Engineer: The target is the bifunctional (p)ppGpp synthetase/guanosine-3',5'-bis(diphosphate) 3'-pyrophosphohydrolase from Malaciobacter pacificus.

Target sequence: MMFSQDNYLKVINYISKVYSDDIESFKHSISVSTEVLYTCIECKLDSDKTNFLITLSCLIDVFSKSNLVYDDIFNDFGFEIAEALESLSLNKMLKNKNQLQENINQILTLDYEIQMIKLADQIIKIENNNTTLKESKFILSCLKNSNLYLSQRLEKKIENLL

Starting minibinder: MKLIFVVFFLIRSGGREYIKLYELYDDGRLYTYIFERPENSREWRRVYRRVRRVRNIERFRERLEDRFRRRRLRFVVRR

Backbone model:
Amino acid sequence: MMFSQDNYLKVINYISKVYSDDIESFKHSISVSTEVLYTCIECKLDSDKTNFLITLSCLIDVFSKSNLVYDDIFNDFGFEIAEALESLSLNKMLKNKNQLQENINQILTLDYEIQMIKLADQIIKIENNNTTLKESKFILSCLKNSNLYLSQRLEKKIENLL
Amino acid sequence: MKLIFVVFFLIRSGGREYIKLYELYDDGRLYTYIFERPENSREWRRVYRRVRRVRNIERFRERLEDRFRRRRLRFVVRR
Repeated sequence: MMFSQDNYLKVINYISKVYSDDIESFKHSISVSTEVLYTCIECKLDSDKTNFLITLSCLIDVFSKSNLVYDDIFNDFGFEIAEALESLSLNKMLKNKNQLQENINQILTLDYEIQMIKLADQIIKIENNNTTLKESKFILSCLKNSNLYLSQRLEKKIENLL
Repeated sequence: MKLIFVVFFLIRSGGREYIKLYELYDDGRLYTYIFERPENSREWRRVYRRVRRVRNIERFRERLEDRFRRRRLRFVVRR
């Protein structure tokens, strides 16, 4: 399997500017993209799909951690990236208890390859102590069919916290 | 304001069925709904509803219509 280094570097340069004053969001985005890249290699996904998922994973937090809006992403990365990112992003207009459930309900309508980005995100959150055991178990139980490799990896991370 | 484009997608995932419905209006408002049911159920439950504003209406509609055609799902075009 082969992916485009130039595309990856282009997206990294994009988010380096977006997060110029927010090193933690930049690190998180790179970490998630690294999990996704390894998963794409492990699962032998084709290059177009790998490039799409790497781009999307780098952009995971732009709507919550930057001033970028949907139209910016649509213009810069196209419809499919913008729609997938919109679907992966939490709706802040809901009460806290409903945000995650509704996010999951939307994510479950996406292709499995996109759903697995949420698993990768949760793995990085566990590594950095930025989530709870309860949240991690919930996400795993809902999305475990999206990708076997990442599901097993998240499950092991959860077990290490017990 | 007028409803100018409607499409829906049927998705099966994890023993459940989903209808994801998009309703686009001529002022750029886009309503997105998701309905869900277990397989073998006749009852649909709305599990997602959002409204947002799409600024580039024609490009958005064209891309959404193109996605619908590629997924071979039913859609309705209105002005």

Analyst: All structures and binding effects discussed here are computed predictions, not measurements.

Engineer: What happens with binder substitutions I to V at position 11 and R to M at position 59?

Analyst: I11 touches target T109, while R59 lies against target F74 and hydrogen-bonds to N75. Predicted affinity decreases sharply. No reliable binding arrangement emerges, and neither substitution can be blamed separately.

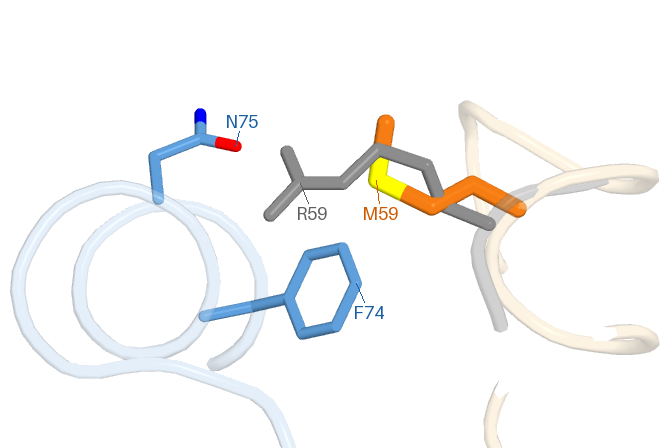
R to M at position 59 near target F74 and N75, with the old side chain gray, the new one orange and target residues blue. Throughout, dashed lines are the polar contacts of just the one model drawn; some don't hold up in repeat predictions, and the text doesn't count them.

Engineer: And S to N at position 13?

Analyst: S13, on the first strand, only grazes target L108, Y112 and Q115. Predicted binding is essentially unchanged. Asparagine hydrogen-bonds to the L108 backbone and meets Y112, but is not kept.

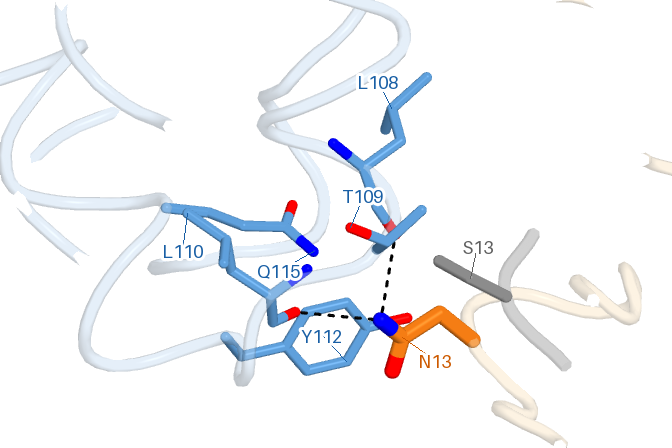
S to N at position 13, near target L108, Y112 and Q115.

Engineer: What about R to Y at position 50 with R to I at position 55?

Analyst: R50 touches target L94 and forms a salt bridge with E102. R55, in a loop, holds target D71 through a salt bridge and a backbone hydrogen bond. The pair is predicted to destabilize the complex greatly. Docking becomes uncertain, plausibly because two positive charges facing an acidic surface disappear.

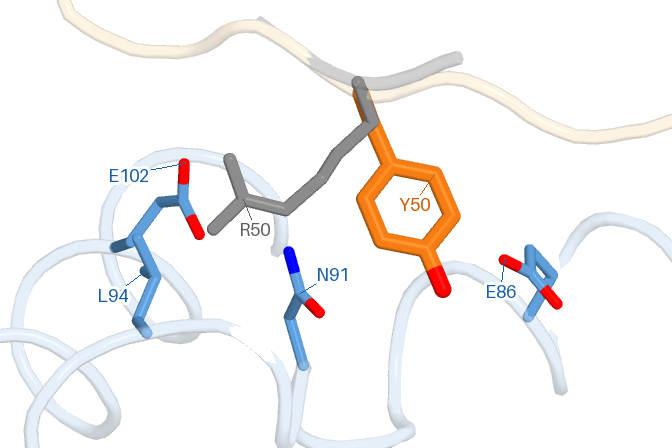
R to Y at position 50, overlaid on the earlier pose, near target L94 and E102.

Engineer: R to L at position 52?

Analyst: R52, on the fourth strand, touches target Y70 and pairs with E83 and E86. The modelled interface deteriorates severely. The binder finds no dependable placement, perhaps because leucine offers those acids no polar partner.

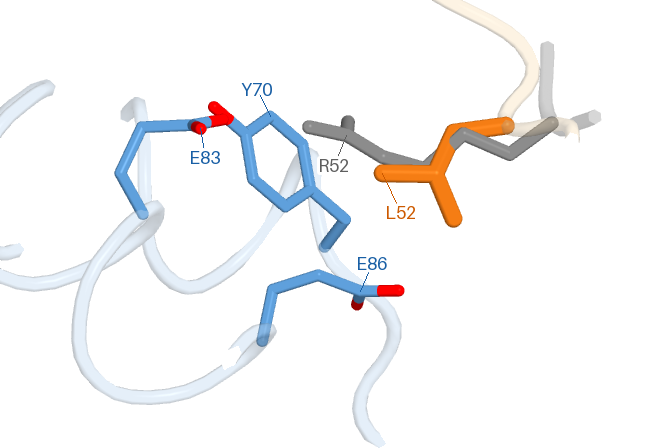
R to L at position 52, overlaid on the earlier pose, near target Y70, E83 and E86.

Engineer: V to N at position 47, plus R to M at position 55?

Analyst: V47 contacts target N105, partly through a backbone hydrogen bond, and R55 pairs with target D71. This variant is far inferior by the score. Its docking is unresolved; the lost charge may matter, but its effect is not isolated.

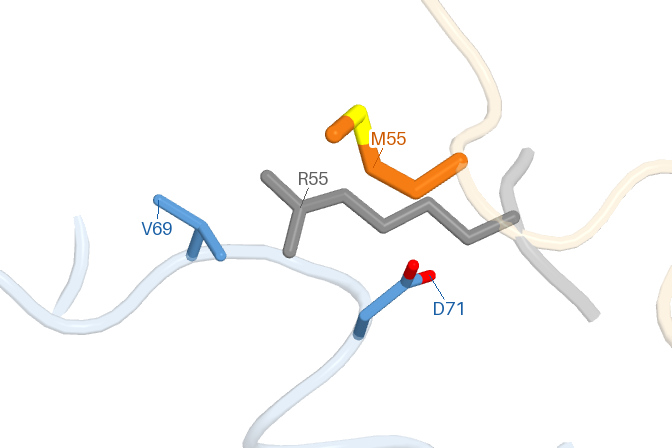
R to M at position 55, near target V69 and D71.

Engineer: How about Y to F at both positions 18 and 48?

Analyst: Y18 rests against target L108 and T109; Y48 touches target E102 and hydrogen-bonds to Q106. Predicted affinity increases, making this the running best. Both rings keep their neighbours, the Q106 hydrogen bond goes, and binder R50 gains contact with target E86. Both hydroxyls seem dispensable.

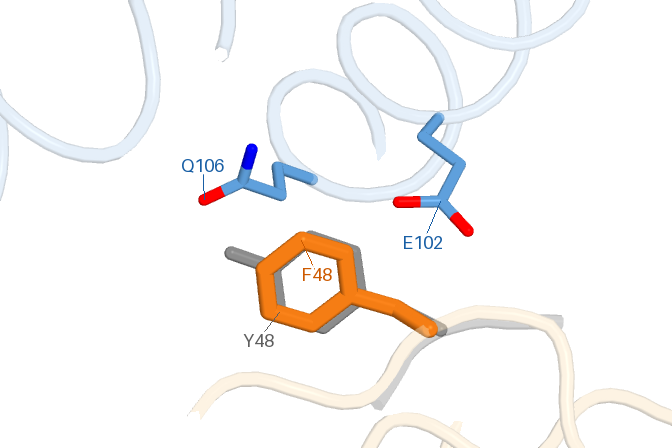
Y to F at position 48, near target E102 and Q106.

Engineer: From there, R to S at position 49 and R to D at position 63?

Analyst: R49 has no persistent target contact, while R63, on the helix, touches target F74 and F79. The modelled interface improves, and both substitutions carry forward. S49 stays unengaged, D63 keeps only F79, and hydrogen bonds to target D71 and N75 disappear, so the contacts do not explain the gain.

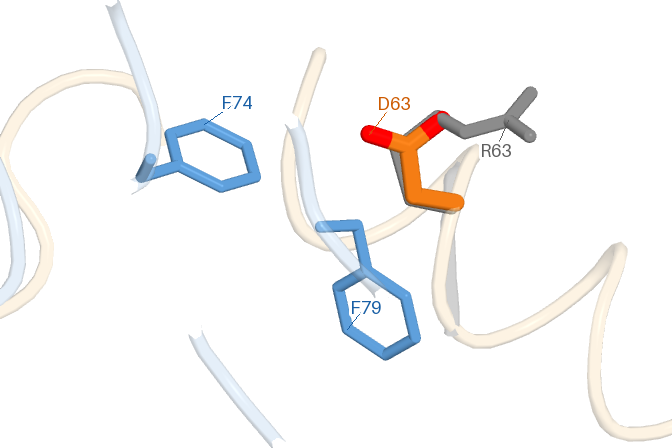
R to D at position 63, near target F74 and F79.

Engineer: D to L at position 63 with R to F at position 67?

Analyst: Both existing residues touch target F79, and R67 also pairs with target E80. This is predicted to impair binding greatly. L63 reaches target F74 and F79, and F67 meets F79 and E80, but the salt bridge is gone, as is a hydrogen bond from binder R52 to target Y70. Extra hydrophobic contact apparently cannot compensate.

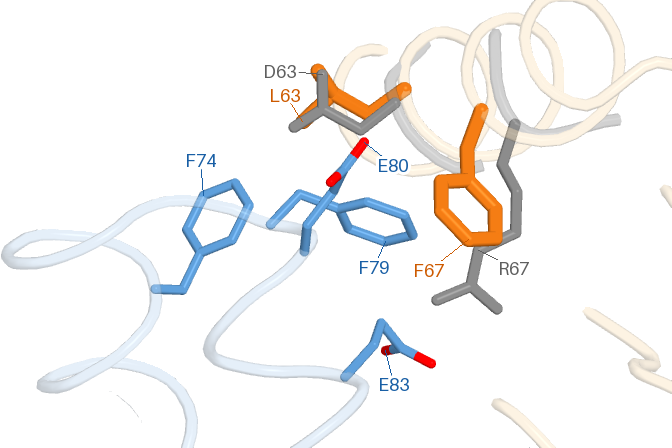
D to L at position 63 and R to F at position 67, near target F74, F79 and E80.

Engineer: I to M at position 11 and D to E at position 63?

Analyst: I11 contacts target T109, and D63 target F79. The variant is inferior by the score. M11 keeps T109, E63 adds target F74, and binder R59 regains its bond to target N75, leaving the decline unexplained.

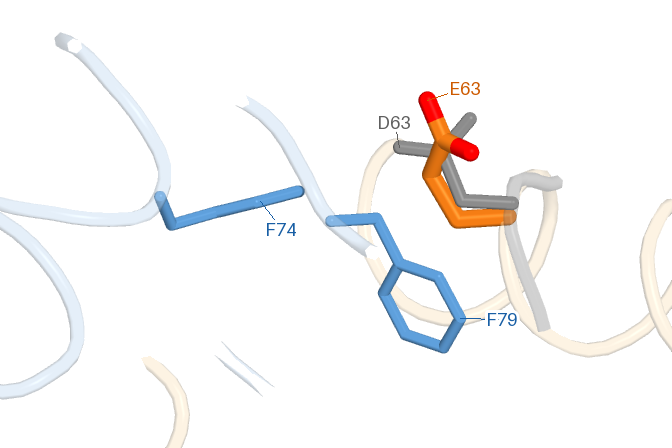
D to E at position 63, near target F74 and F79.

Engineer: What does S to N at position 13 do on this running best?

Analyst: S13 now hydrogen-bonds to the backbone of target L108. Predicted affinity holds about level. Asparagine simply makes the same bond, and serine stays.

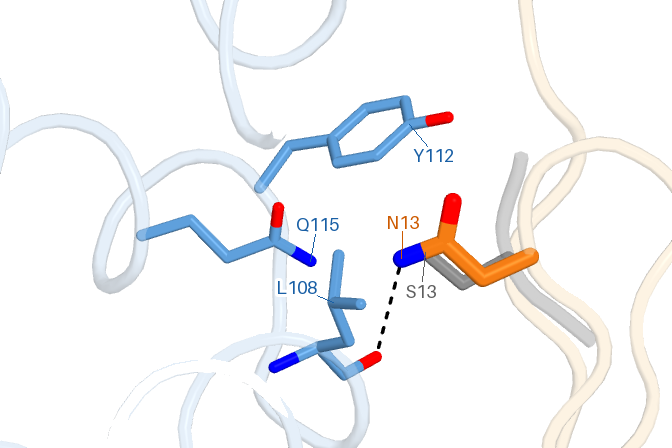
S to N at position 13, near target L108, Y112 and Q115.

Engineer: R to Y at position 55?

Analyst: R55 forms a salt bridge with target D71. The substitution is predicted to destabilize the complex markedly. Tyrosine touches D71 and makes a backbone hydrogen bond to it, but the binder shifts and its R67 loses the salt bridge to target E80. The loop's charge probably helps position the binder.

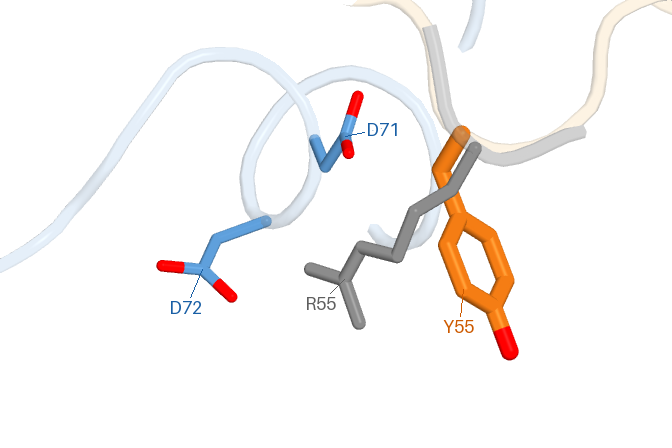
R to Y at position 55, near target D71 and D72.

Engineer: And S to F at position 13?

Analyst: Serine bonds to the target's L108 backbone. Predicted affinity decreases steeply. The ring lies against target L108 and Y112, while binder K20 and Y22 lose hydrogen bonds to target S87 and E83. This spot likely suits a smaller side chain that can donate a hydrogen bond.

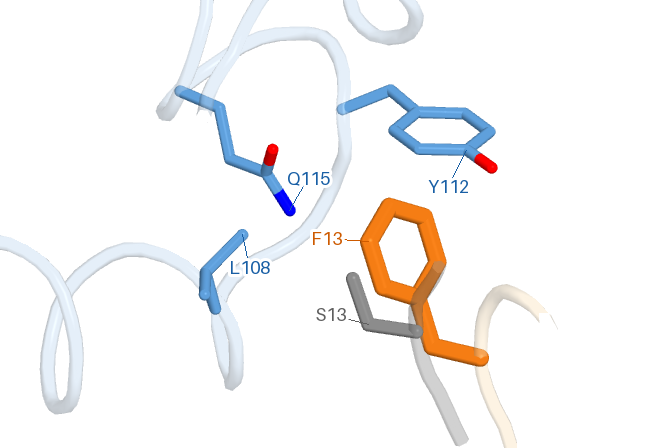
S to F at position 13, near target L108, Y112 and Q115.

Engineer: R to L at position 55 with L to M at position 64?

Analyst: R55 pairs with target D71, and L64 touches target F79. The modelled interface deteriorates badly. The binder docks differently, with L55 at target N105 and M64 lacking a stable contact. That fits an anchoring role for R55, though M64 may contribute.

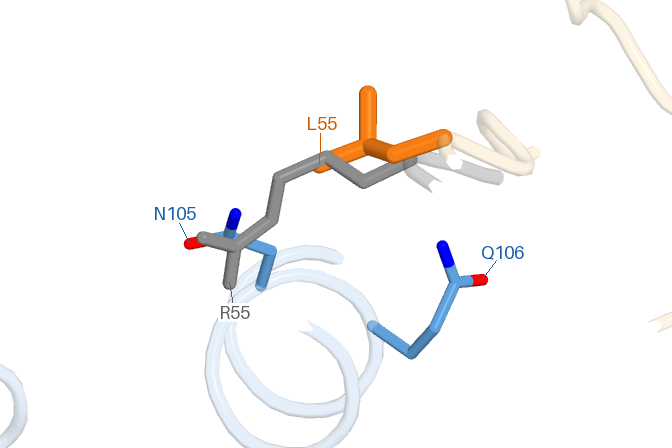
R to L at position 55, with the old binder overlaid on the new pose, near target N105 and Q106.

Engineer: S to N at position 13 together with R to Q at position 52?

Analyst: S13 bonds to the target's L108 backbone; R52 hydrogen-bonds to target Y70 and pairs with E83 and E86. The combination is predicted to improve binding and becomes the running best. N13 keeps the backbone bond, while Q52 touches Y70 and hydrogen-bonds to E86. Binder K20 now pairs with E83, and binder Y22 and V54 gain contacts with E83 and Y70, respectively. Since asparagine alone changes little, glutamine probably contributes, perhaps by freeing E83 for K20 while remaining polar.

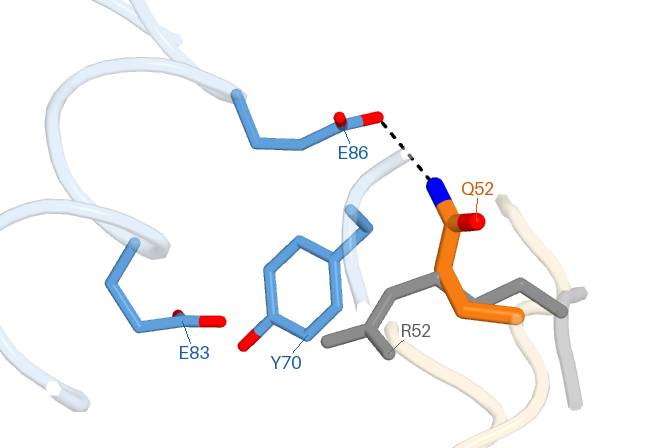
R to Q at position 52, near target Y70, E83 and E86.

Engineer: K to N at position 20?

Analyst: K20, on the second strand, pairs with target E83 and hydrogen-bonds to S87. This is predicted to impair binding severely. No convincing complex forms, likely because asparagine lacks lysine's reach and charge.

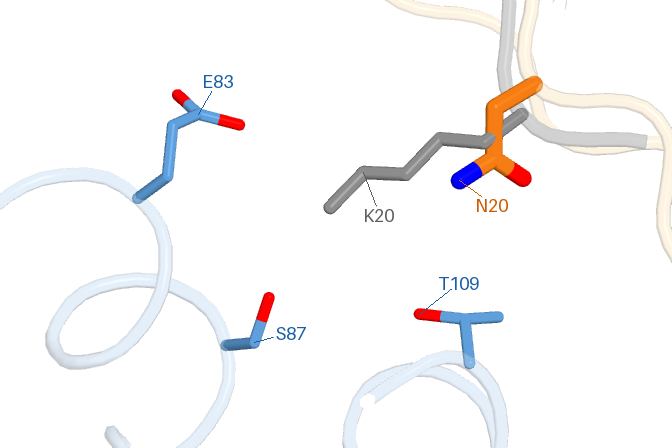
K to N at position 20, overlaid on the earlier pose, near target E83 and S87.

Engineer: F to A at position 48?

Analyst: F48 sits against target E102 and Q106. The substitution is predicted to stabilize the complex and is kept. Alanine retains both contacts, while binder R50 gains hydrogen bonds to the backbones of target E86 and S89 and touches N91. Removing the ring may let that arginine settle closer.

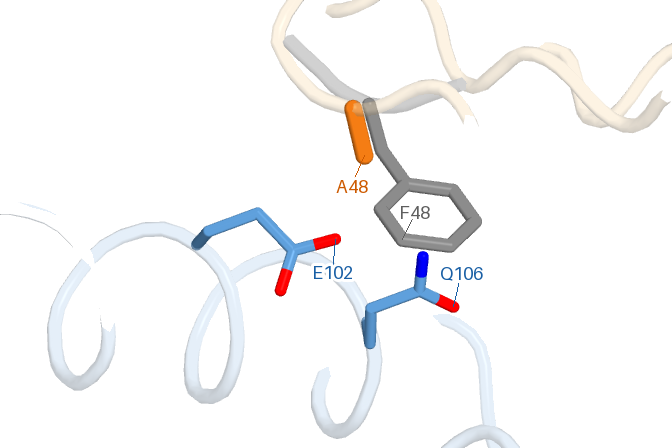
F to A at position 48, near target E102 and Q106.

Engineer: Q to I at position 52?

Analyst: Q52 touches target Y70 and hydrogen-bonds to E86. The two designs are comparable by the score, so glutamine stays. Isoleucine keeps only Y70, and binder K20 loses its salt bridge to target E83. The contacts do not explain why this is tolerated when leucine, in the starting design, is not.

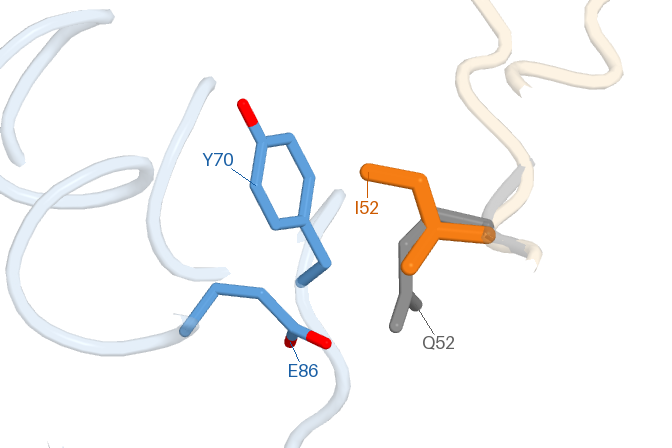
Q to I at position 52, near target Y70 and E86.

Engineer: Which design is best overall?

Analyst: The one carrying N13, F18, A48, S49, Q52 and D63. It is far superior to the start by the score, and its interface is confidently predicted.

Final sequence: MKLIFVVFFLIRNGGREFIKLYELYDDGRLYTYIFERPENSREWRRVASRVQRVRNIERFREDLEDRFRRRRLRFVVRR

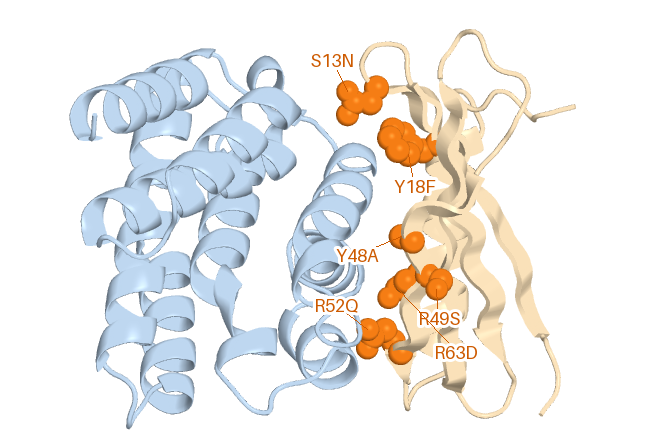
The final complex, with the target pale blue, the binder pale orange and side chains differing from the start as orange spheres.

Engineer: What does this target want from a binder?

Analyst: The predictions favor long, positive side chains at particular target acids: binder K20 at E83, R50 at E86 and E102, R55 at D71 and D72, and R67 at E80 and E83. Single substitutions support K20 and R55, whereas the evidence for R50 and R67 comes from pairs. Hydrophobic contacts accompany these charges, with binder F60 and L64 against target F79, and binder I11, F18 and I34 against target T109.

They also favor serine or asparagine at binder position 13 and a small residue at 48. Positive charge is not needed everywhere: the best design has aspartate at 63 and glutamine at 52, where hydrophobic replacements give mixed results. The models argue against a bulky ring at 13, removing the charge at 20 or 55, and making 63 and 67 hydrophobic together.